Student: What is the starting design, and how does it sit on its target?

Tutor: It is a 118-residue nanobody against Rap1 GTPase-GDP dissociation stimulator 1, of which this sequence may be a single domain. We have no binding measurements, so every structure and outcome here is a computed prediction.

Student: Then these are the chains, each numbered sequentially rather than by an antibody scheme.

Target: MDNLSDTLKKLKITAADRTEGSLEGCLDCLLQALAQNNAETSEKIQGSGILQLFANLLTPQASCTAKVADIIAEVAKNEFMRIPCVDAGLISPLVQLLNSKDQEVLLQTGRALGNICYDSRKYQDIGDTFTTFKEL

Starting nanobody: QVQLVESGGGLVQPGGSLRLSCAASGFTFSKYIMNWYRQVPGQGLEWVTSIFIIGILFYADSVKGRFTVSRDNPKSTVSLQMNSLKPEDTGVYYCMALRAYGRDGLHWGQGTQVTVSS

Tutor: The nanobody lies against a largely helical surface. Its CDR2 residues Phe52, Ile56 and Phe58 cover a hydrophobic stretch including target Ile91, Val95, Leu113 and Cys117. Framework Trp47 rests on target Val95, Leu98 and Asn99, while framework Tyr37 hydrogen-bonds to the backbone of target Leu98. CDR3 reaches a charged area, where its Arg103 pairs with target Asp70 and Glu74.

Student: Take the mutation F52D. The binder's Phe52 lies against target Leu113, Gly114 and Cys117. What happens?

Tutor: Predicted affinity falls sharply, and the variant has no reliable placement on the target. Aspartate probably fails because it removes a broad nonpolar ring and puts a charge where it is costly to bury.

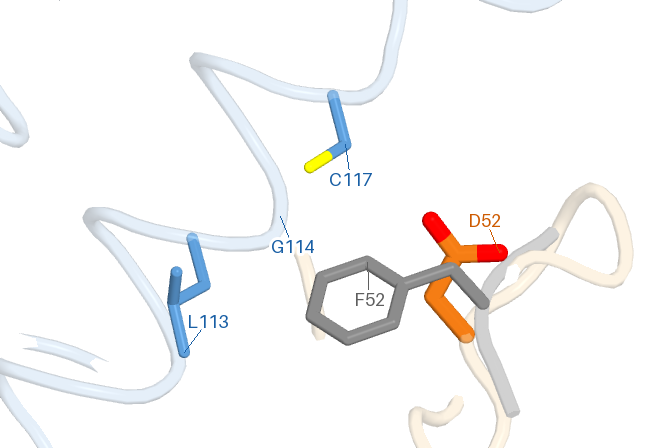
F52D is shown beside target Leu113, Gly114 and Cys117, with the old side chain gray, the new one orange and target residues blue. Each close-up shows one of several predicted models, with close polar atoms joined by dashes; only those that persist from model to model count as bonds in the text.

Student: What about F58K? That phenylalanine covers target Ile91 and Val95.

Tutor: It is predicted to diminish binding. Lysine still reaches Val95 but loses Ile91. Its thin, charged side chain is likely a poor substitute for a ring on this greasy patch.

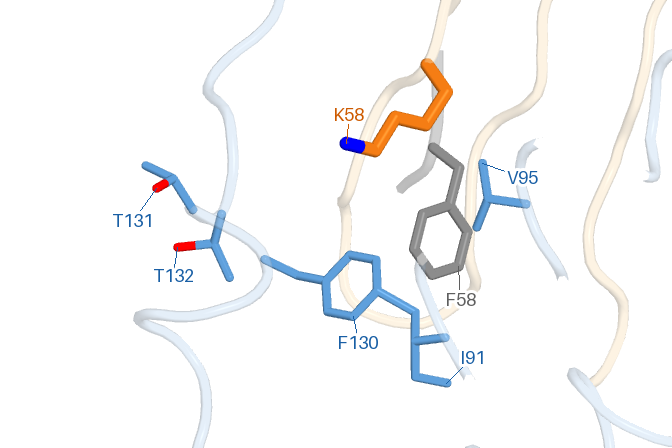
F58K is shown with target Ile91, Val95 and Phe130.

Student: Next door is L57P, where the leucine only grazes target Gly127 and Asp128.

Tutor: That is predicted to be harmless, though no better, so the starting design remains the running best. Proline makes no lasting contact, but there was apparently little to lose.

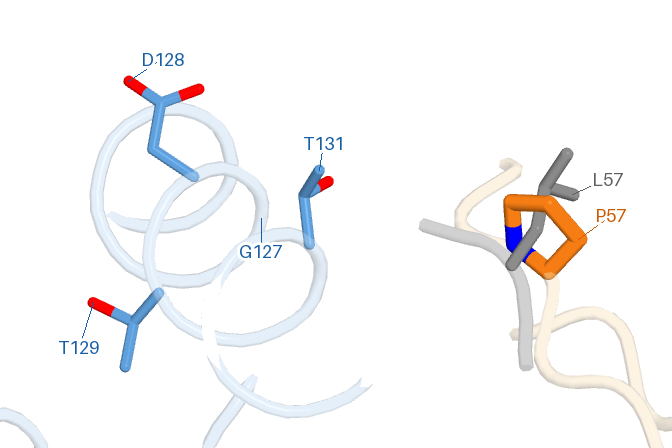
L57P is shown with target Gly127, Asp128 and Thr129.

Student: The binder's Ser50 just brushes target Leu98. How does S50R fare?

Tutor: It is far inferior by the score, and the model cannot settle on a bound arrangement. A long, charged arginine probably finds no room beside that leucine. A light contact need not mean spare space.

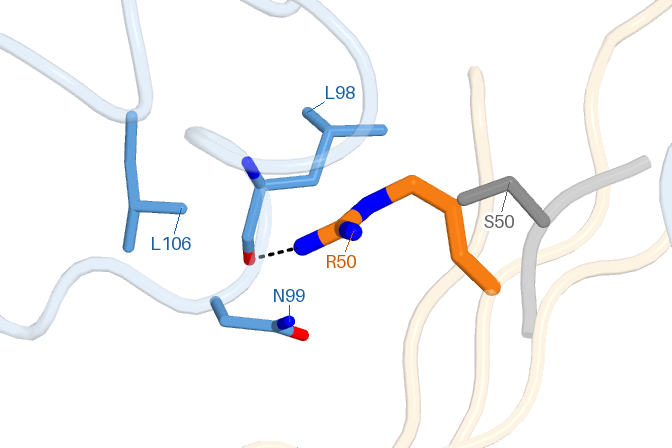
S50R is shown with target Leu98, Asn99 and Leu106.

Student: And I56M, at the isoleucine resting on target Cys117?

Tutor: Predicted affinity holds steady, and the mutation is not kept. Methionine retains Cys117 and also reaches target Phe130. Either hydrophobic side chain seems adequate, with no evident reward for the extra reach.

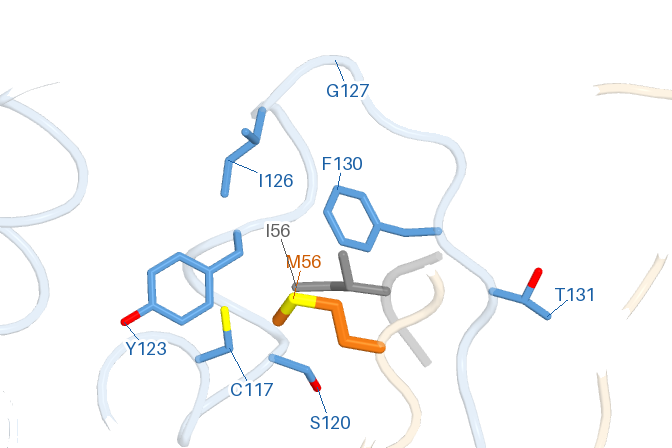
I56M is shown with target Cys117, Tyr123 and Phe130.

Student: In CDR3, Tyr101 leans against target Lys77 and Tyr118. What does Y101E do?

Tutor: Predicted affinity rises, and this variant becomes the running best. Glutamate itself only skims Tyr118, and the new contacts appear elsewhere. Binder Leu57 meets target Thr129, while target Asp128 gains a hydrogen bond from the backbone of binder Tyr59 and a salt bridge with binder Lys64. Removing the ring may let the nanobody settle closer to that target strand. An acid may also suit the vicinity of Lys77, though no salt bridge appears there.

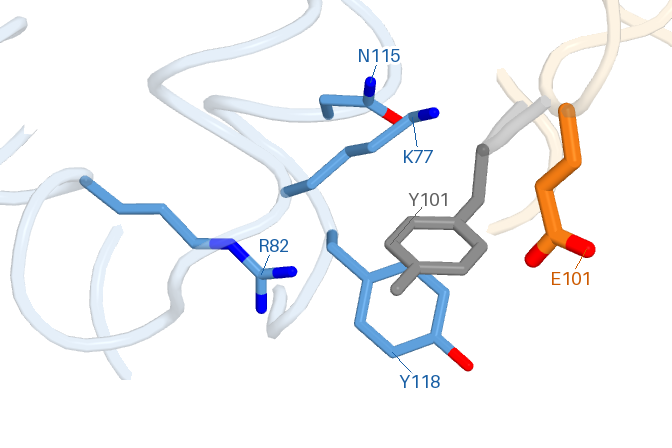
Y101E is shown with target Lys77, Arg82, Asn115 and Tyr118.

Student: With Glu101 in place, consider R103G. The arginine forms salt bridges with target Asp70 and Glu74, and lies against the like-charged target Arg111.

Tutor: The predicted effect is neutral, so arginine stays. Glycine holds no contact, the nanobody shifts, and its Leu57 and Phe58 lose contacts with the target from Gly127 to Thr129. Relief of repulsion from Arg111 might offset the missing salt bridges, but the contacts do not explain why all these losses cost so little.

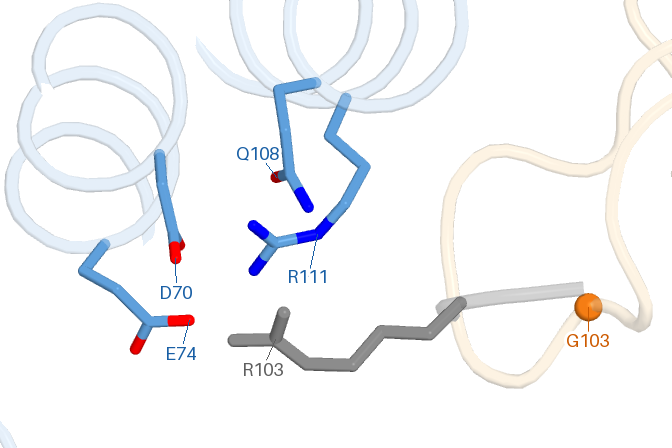
R103G is shown with target Asp70, Glu74 and Arg111.

Student: What of L57T? In the running best, Leu57 touches target Thr129 and makes a backbone-to-backbone hydrogen bond with target Asp128.

Tutor: The two are level by the score, and leucine stays. Threonine has no persistent contact with the target. Together with the proline result, this suggests that the position tolerates quite different residues.

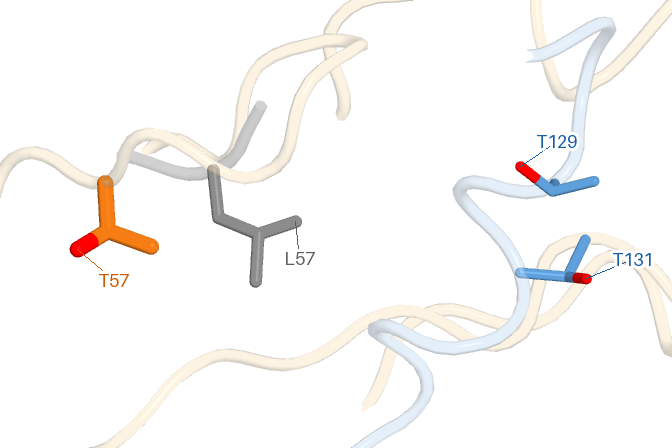
L57T is shown with target Thr129 and Thr131.

Student: The binder has its own Leu98, in CDR3, which sits against target Leu107 and Gly110. How about L98S?

Tutor: That mutation is predicted to be harmful. Serine loses hold of both. Binder Leu57 also trades target Asp128 and Thr129 for Thr131, and binder Phe58 leaves target Gly127. A small polar residue probably leaves a nonpolar space unfilled, with effects that spread to CDR2.

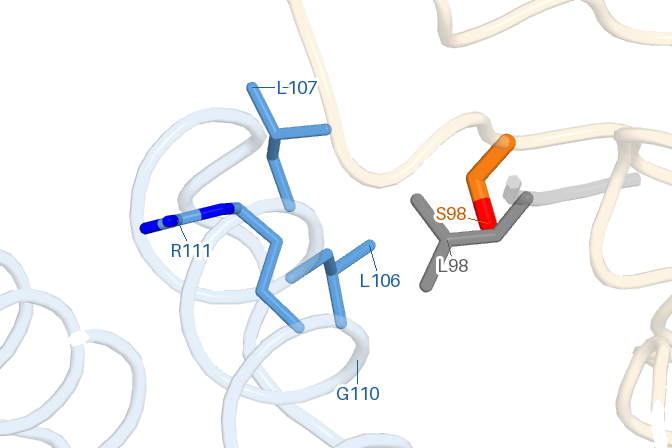
L98S is shown with target Leu106, Leu107, Gly110 and Arg111.

Student: Back in CDR2, Ile53 has only a glancing contact with target Phe133. What follows from I53M?

Tutor: Predicted binding hardly moves. Methionine brushes target Gly114 and Glu135, and binder Leu57 slips off target Thr129. Exchanging one faint contact for others seems to offer nothing.

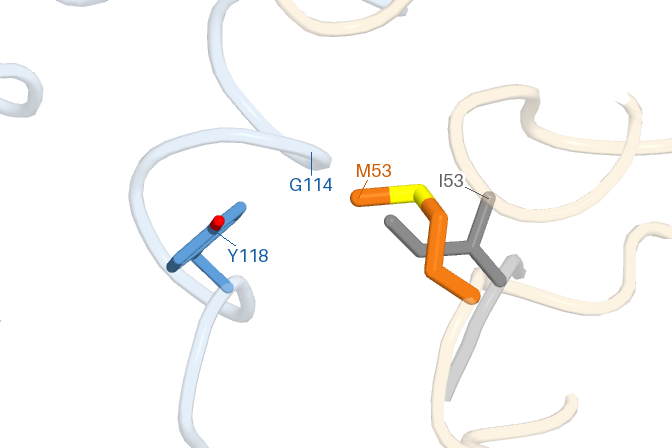
I53M is shown with target Gly114 and Tyr118.

Student: And I53V, shortening that same isoleucine near Phe133?

Tutor: It is predicted to be harmless, and Ile53 is retained. Valine makes no stable contact, binder Leu57 again loses target Thr129, and binder Arg103 no longer leans on target Arg111. With longer and shorter replacements both tolerated, this position looks peripheral.

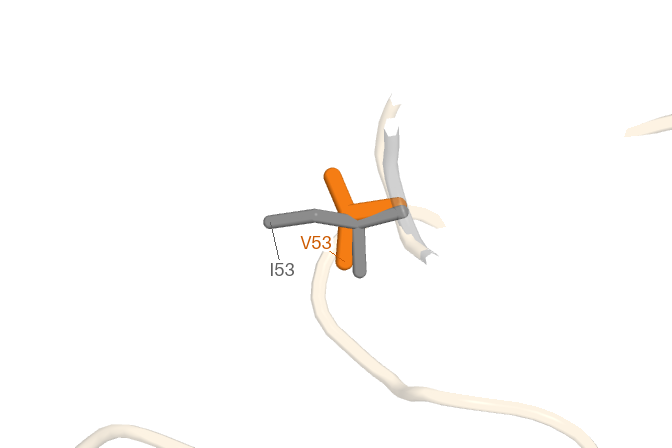
I53V is shown with no target residue near enough to be drawn.

Student: The binder's Leu106, in CDR3, nestles against target Gln103, Leu106 and Leu107. What is the outcome of L106P?

Tutor: It is predicted to boost binding, so the running best now carries both Y101E and L106P. Proline touches the same residues more lightly, so the contacts do not account for the gain. Its ring restricts the backbone and might hold CDR3 in a suitable shape, but that is an inference.

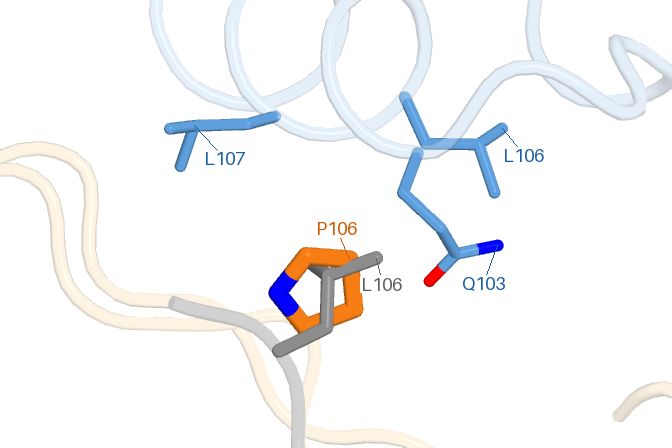
L106P is shown with target Gln103, Leu106 and Leu107.

Student: On that background, what about A100R? Ala100 touches target Arg111 and hydrogen-bonds to it through the backbone.

Tutor: Predicted affinity is essentially unchanged, so alanine stays. Arginine stretches across target Gly114, Asn115 and Tyr118 and hydrogen-bonds to Asn115, while binder Arg103 and Pro106 gain contact with target Leu107. However, the bond to Arg111 is gone and the new charge sits near target Arg82, which may cancel the gains.

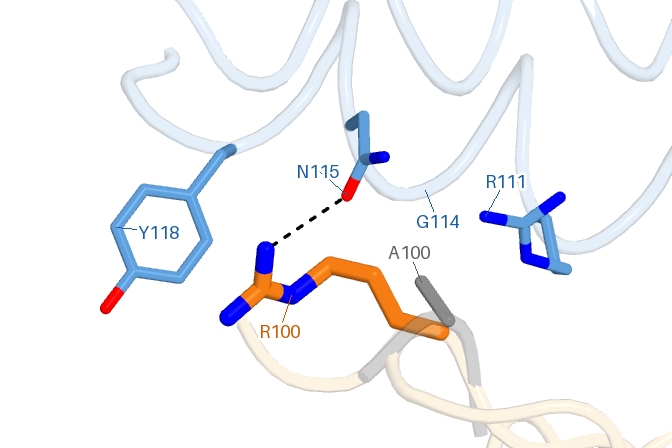
A100R is shown with target Arg111, Gly114, Asn115 and Tyr118.

Student: Return to Ser50 and its faint contact with target Leu98. How does S50V compare?

Tutor: It is inferior by the score. Valine does press against that leucine, as binder Tyr37 now does too, and binder Pro106 gains contact with target Leu106. But binder Trp108 loses its packing with target Gln103. Since arginine is also unfavorable here, the likely lesson is that this spot suits a small residue, and even a hydrophobic addition can disturb the fit.

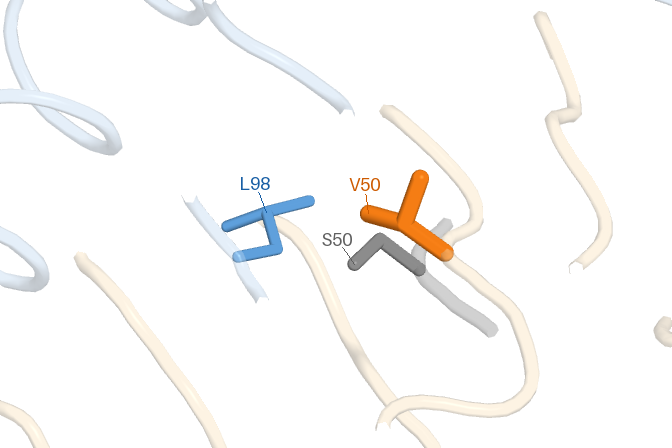
S50V is shown with target Leu98.

Student: What about L98V, with the binder's leucine now resting on target Leu107?

Tutor: Predicted binding stays about the same, and leucine is kept. Valine makes only light contact with target Leu107, Gly110 and Arg111. Set beside the serine result, this suggests that nonpolar character matters more than exact length.

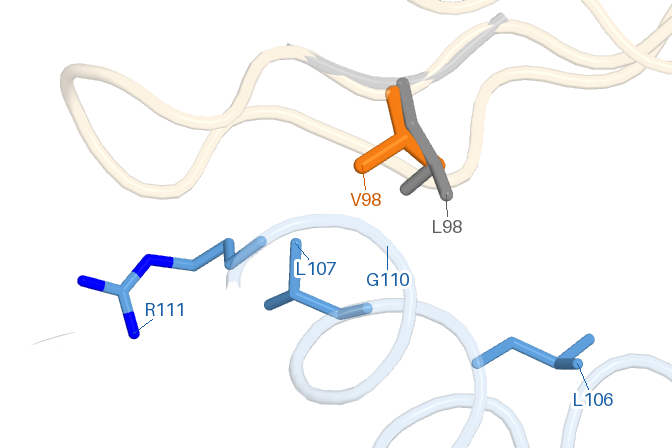
L98V is shown with target Leu107, Gly110 and Arg111.

Student: The binder's Gly102 has no lasting contact in the running best. What does G102E bring?

Tutor: No real change in predicted affinity, so it is not adopted. Glutamate also stays clear of the target, and its charge presumably has nothing to act on.

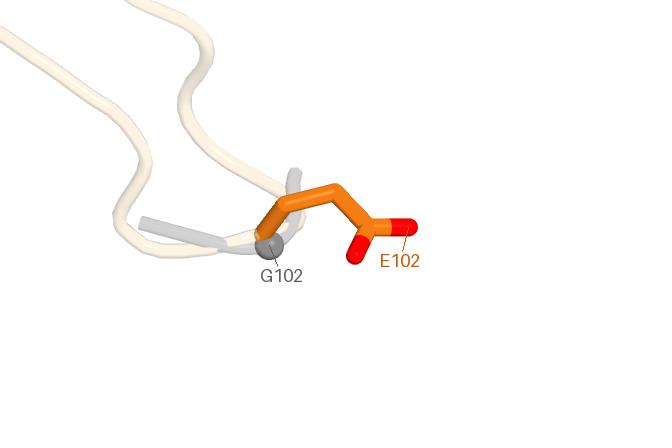
G102E is shown with no target residue within drawing range.

Student: And R103G with Pro106 present? The arginine still pairs with target Asp70 and Glu74 and lies against target Arg111.

Tutor: Once more the predicted effect is neutral, and arginine stays. Glycine skims target Leu107 and Arg111, and binder Pro106 gains contact with target Leu106. The salt bridges seem to give little net benefit on either background.

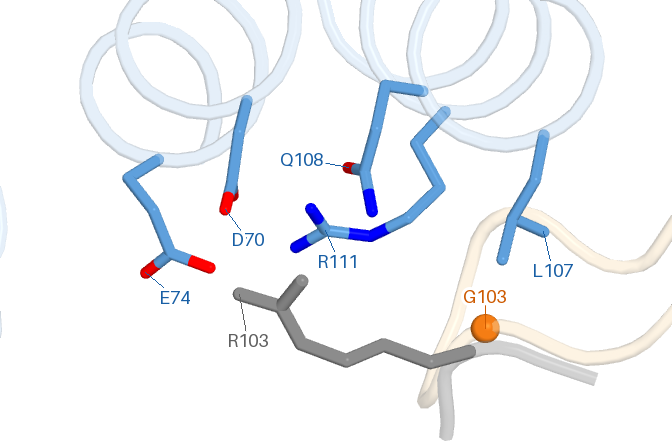
R103G is shown with target Asp70, Glu74, Leu107 and Arg111.

Student: Which design is best overall?

Tutor: The one combining Y101E and L106P. It is far superior to the start by the score, although its predicted interface is only moderately confident.

Final nanobody: QVQLVESGGGLVQPGGSLRLSCAASGFTFSKYIMNWYRQVPGQGLEWVTSIFIIGILFYADSVKGRFTVSRDNPKSTVSLQMNSLKPEDTGVYYCMALRAEGRDGPHWGQGTQVTVSS

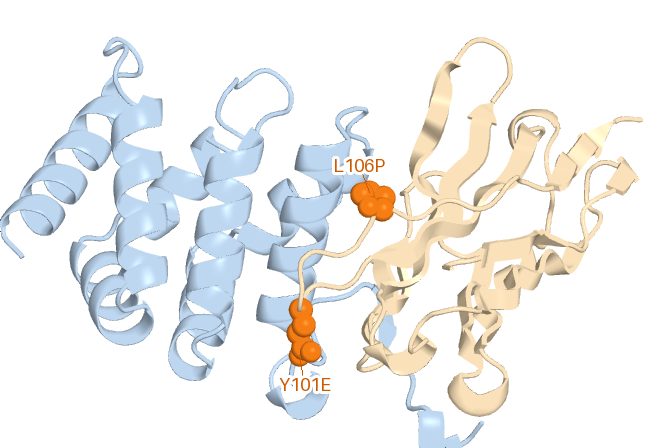
The whole final complex is shown with the target pale blue, the binder pale orange and the side chains that differ from the start as orange spheres.

Student: So what does this target want from a binder?

Tutor: The predictions favor hydrophobic cover for its helices. That means keeping binder Phe52 over target Leu113 and Gly114, Phe58 over target Ile91 and Val95, and a nonpolar residue such as leucine or valine at binder position 98, near target Leu107. Isoleucine or methionine serves at binder position 56, against target Cys117.

In the final model, binder Tyr37, Trp47 and Trp108 add framework contacts, CDR2 makes backbone hydrogen bonds with target Asp128, Thr129 and Thr131, and binder Lys64 pairs with Asp128, though the contribution of each is not isolated. In CDR3, the predictions prefer glutamate to tyrosine at 101 and proline to leucine at 106, even though both touch the target less. Binder positions 53, 57, 100, 102 and 103 tolerate the substitutions tried.

The predictions argue against charge in place of the binder's Phe52 or Phe58, a small polar residue at its position 98, and added bulk at its Ser50. They favor preserving the hydrophobic fit over simply adding contacts or salt bridges.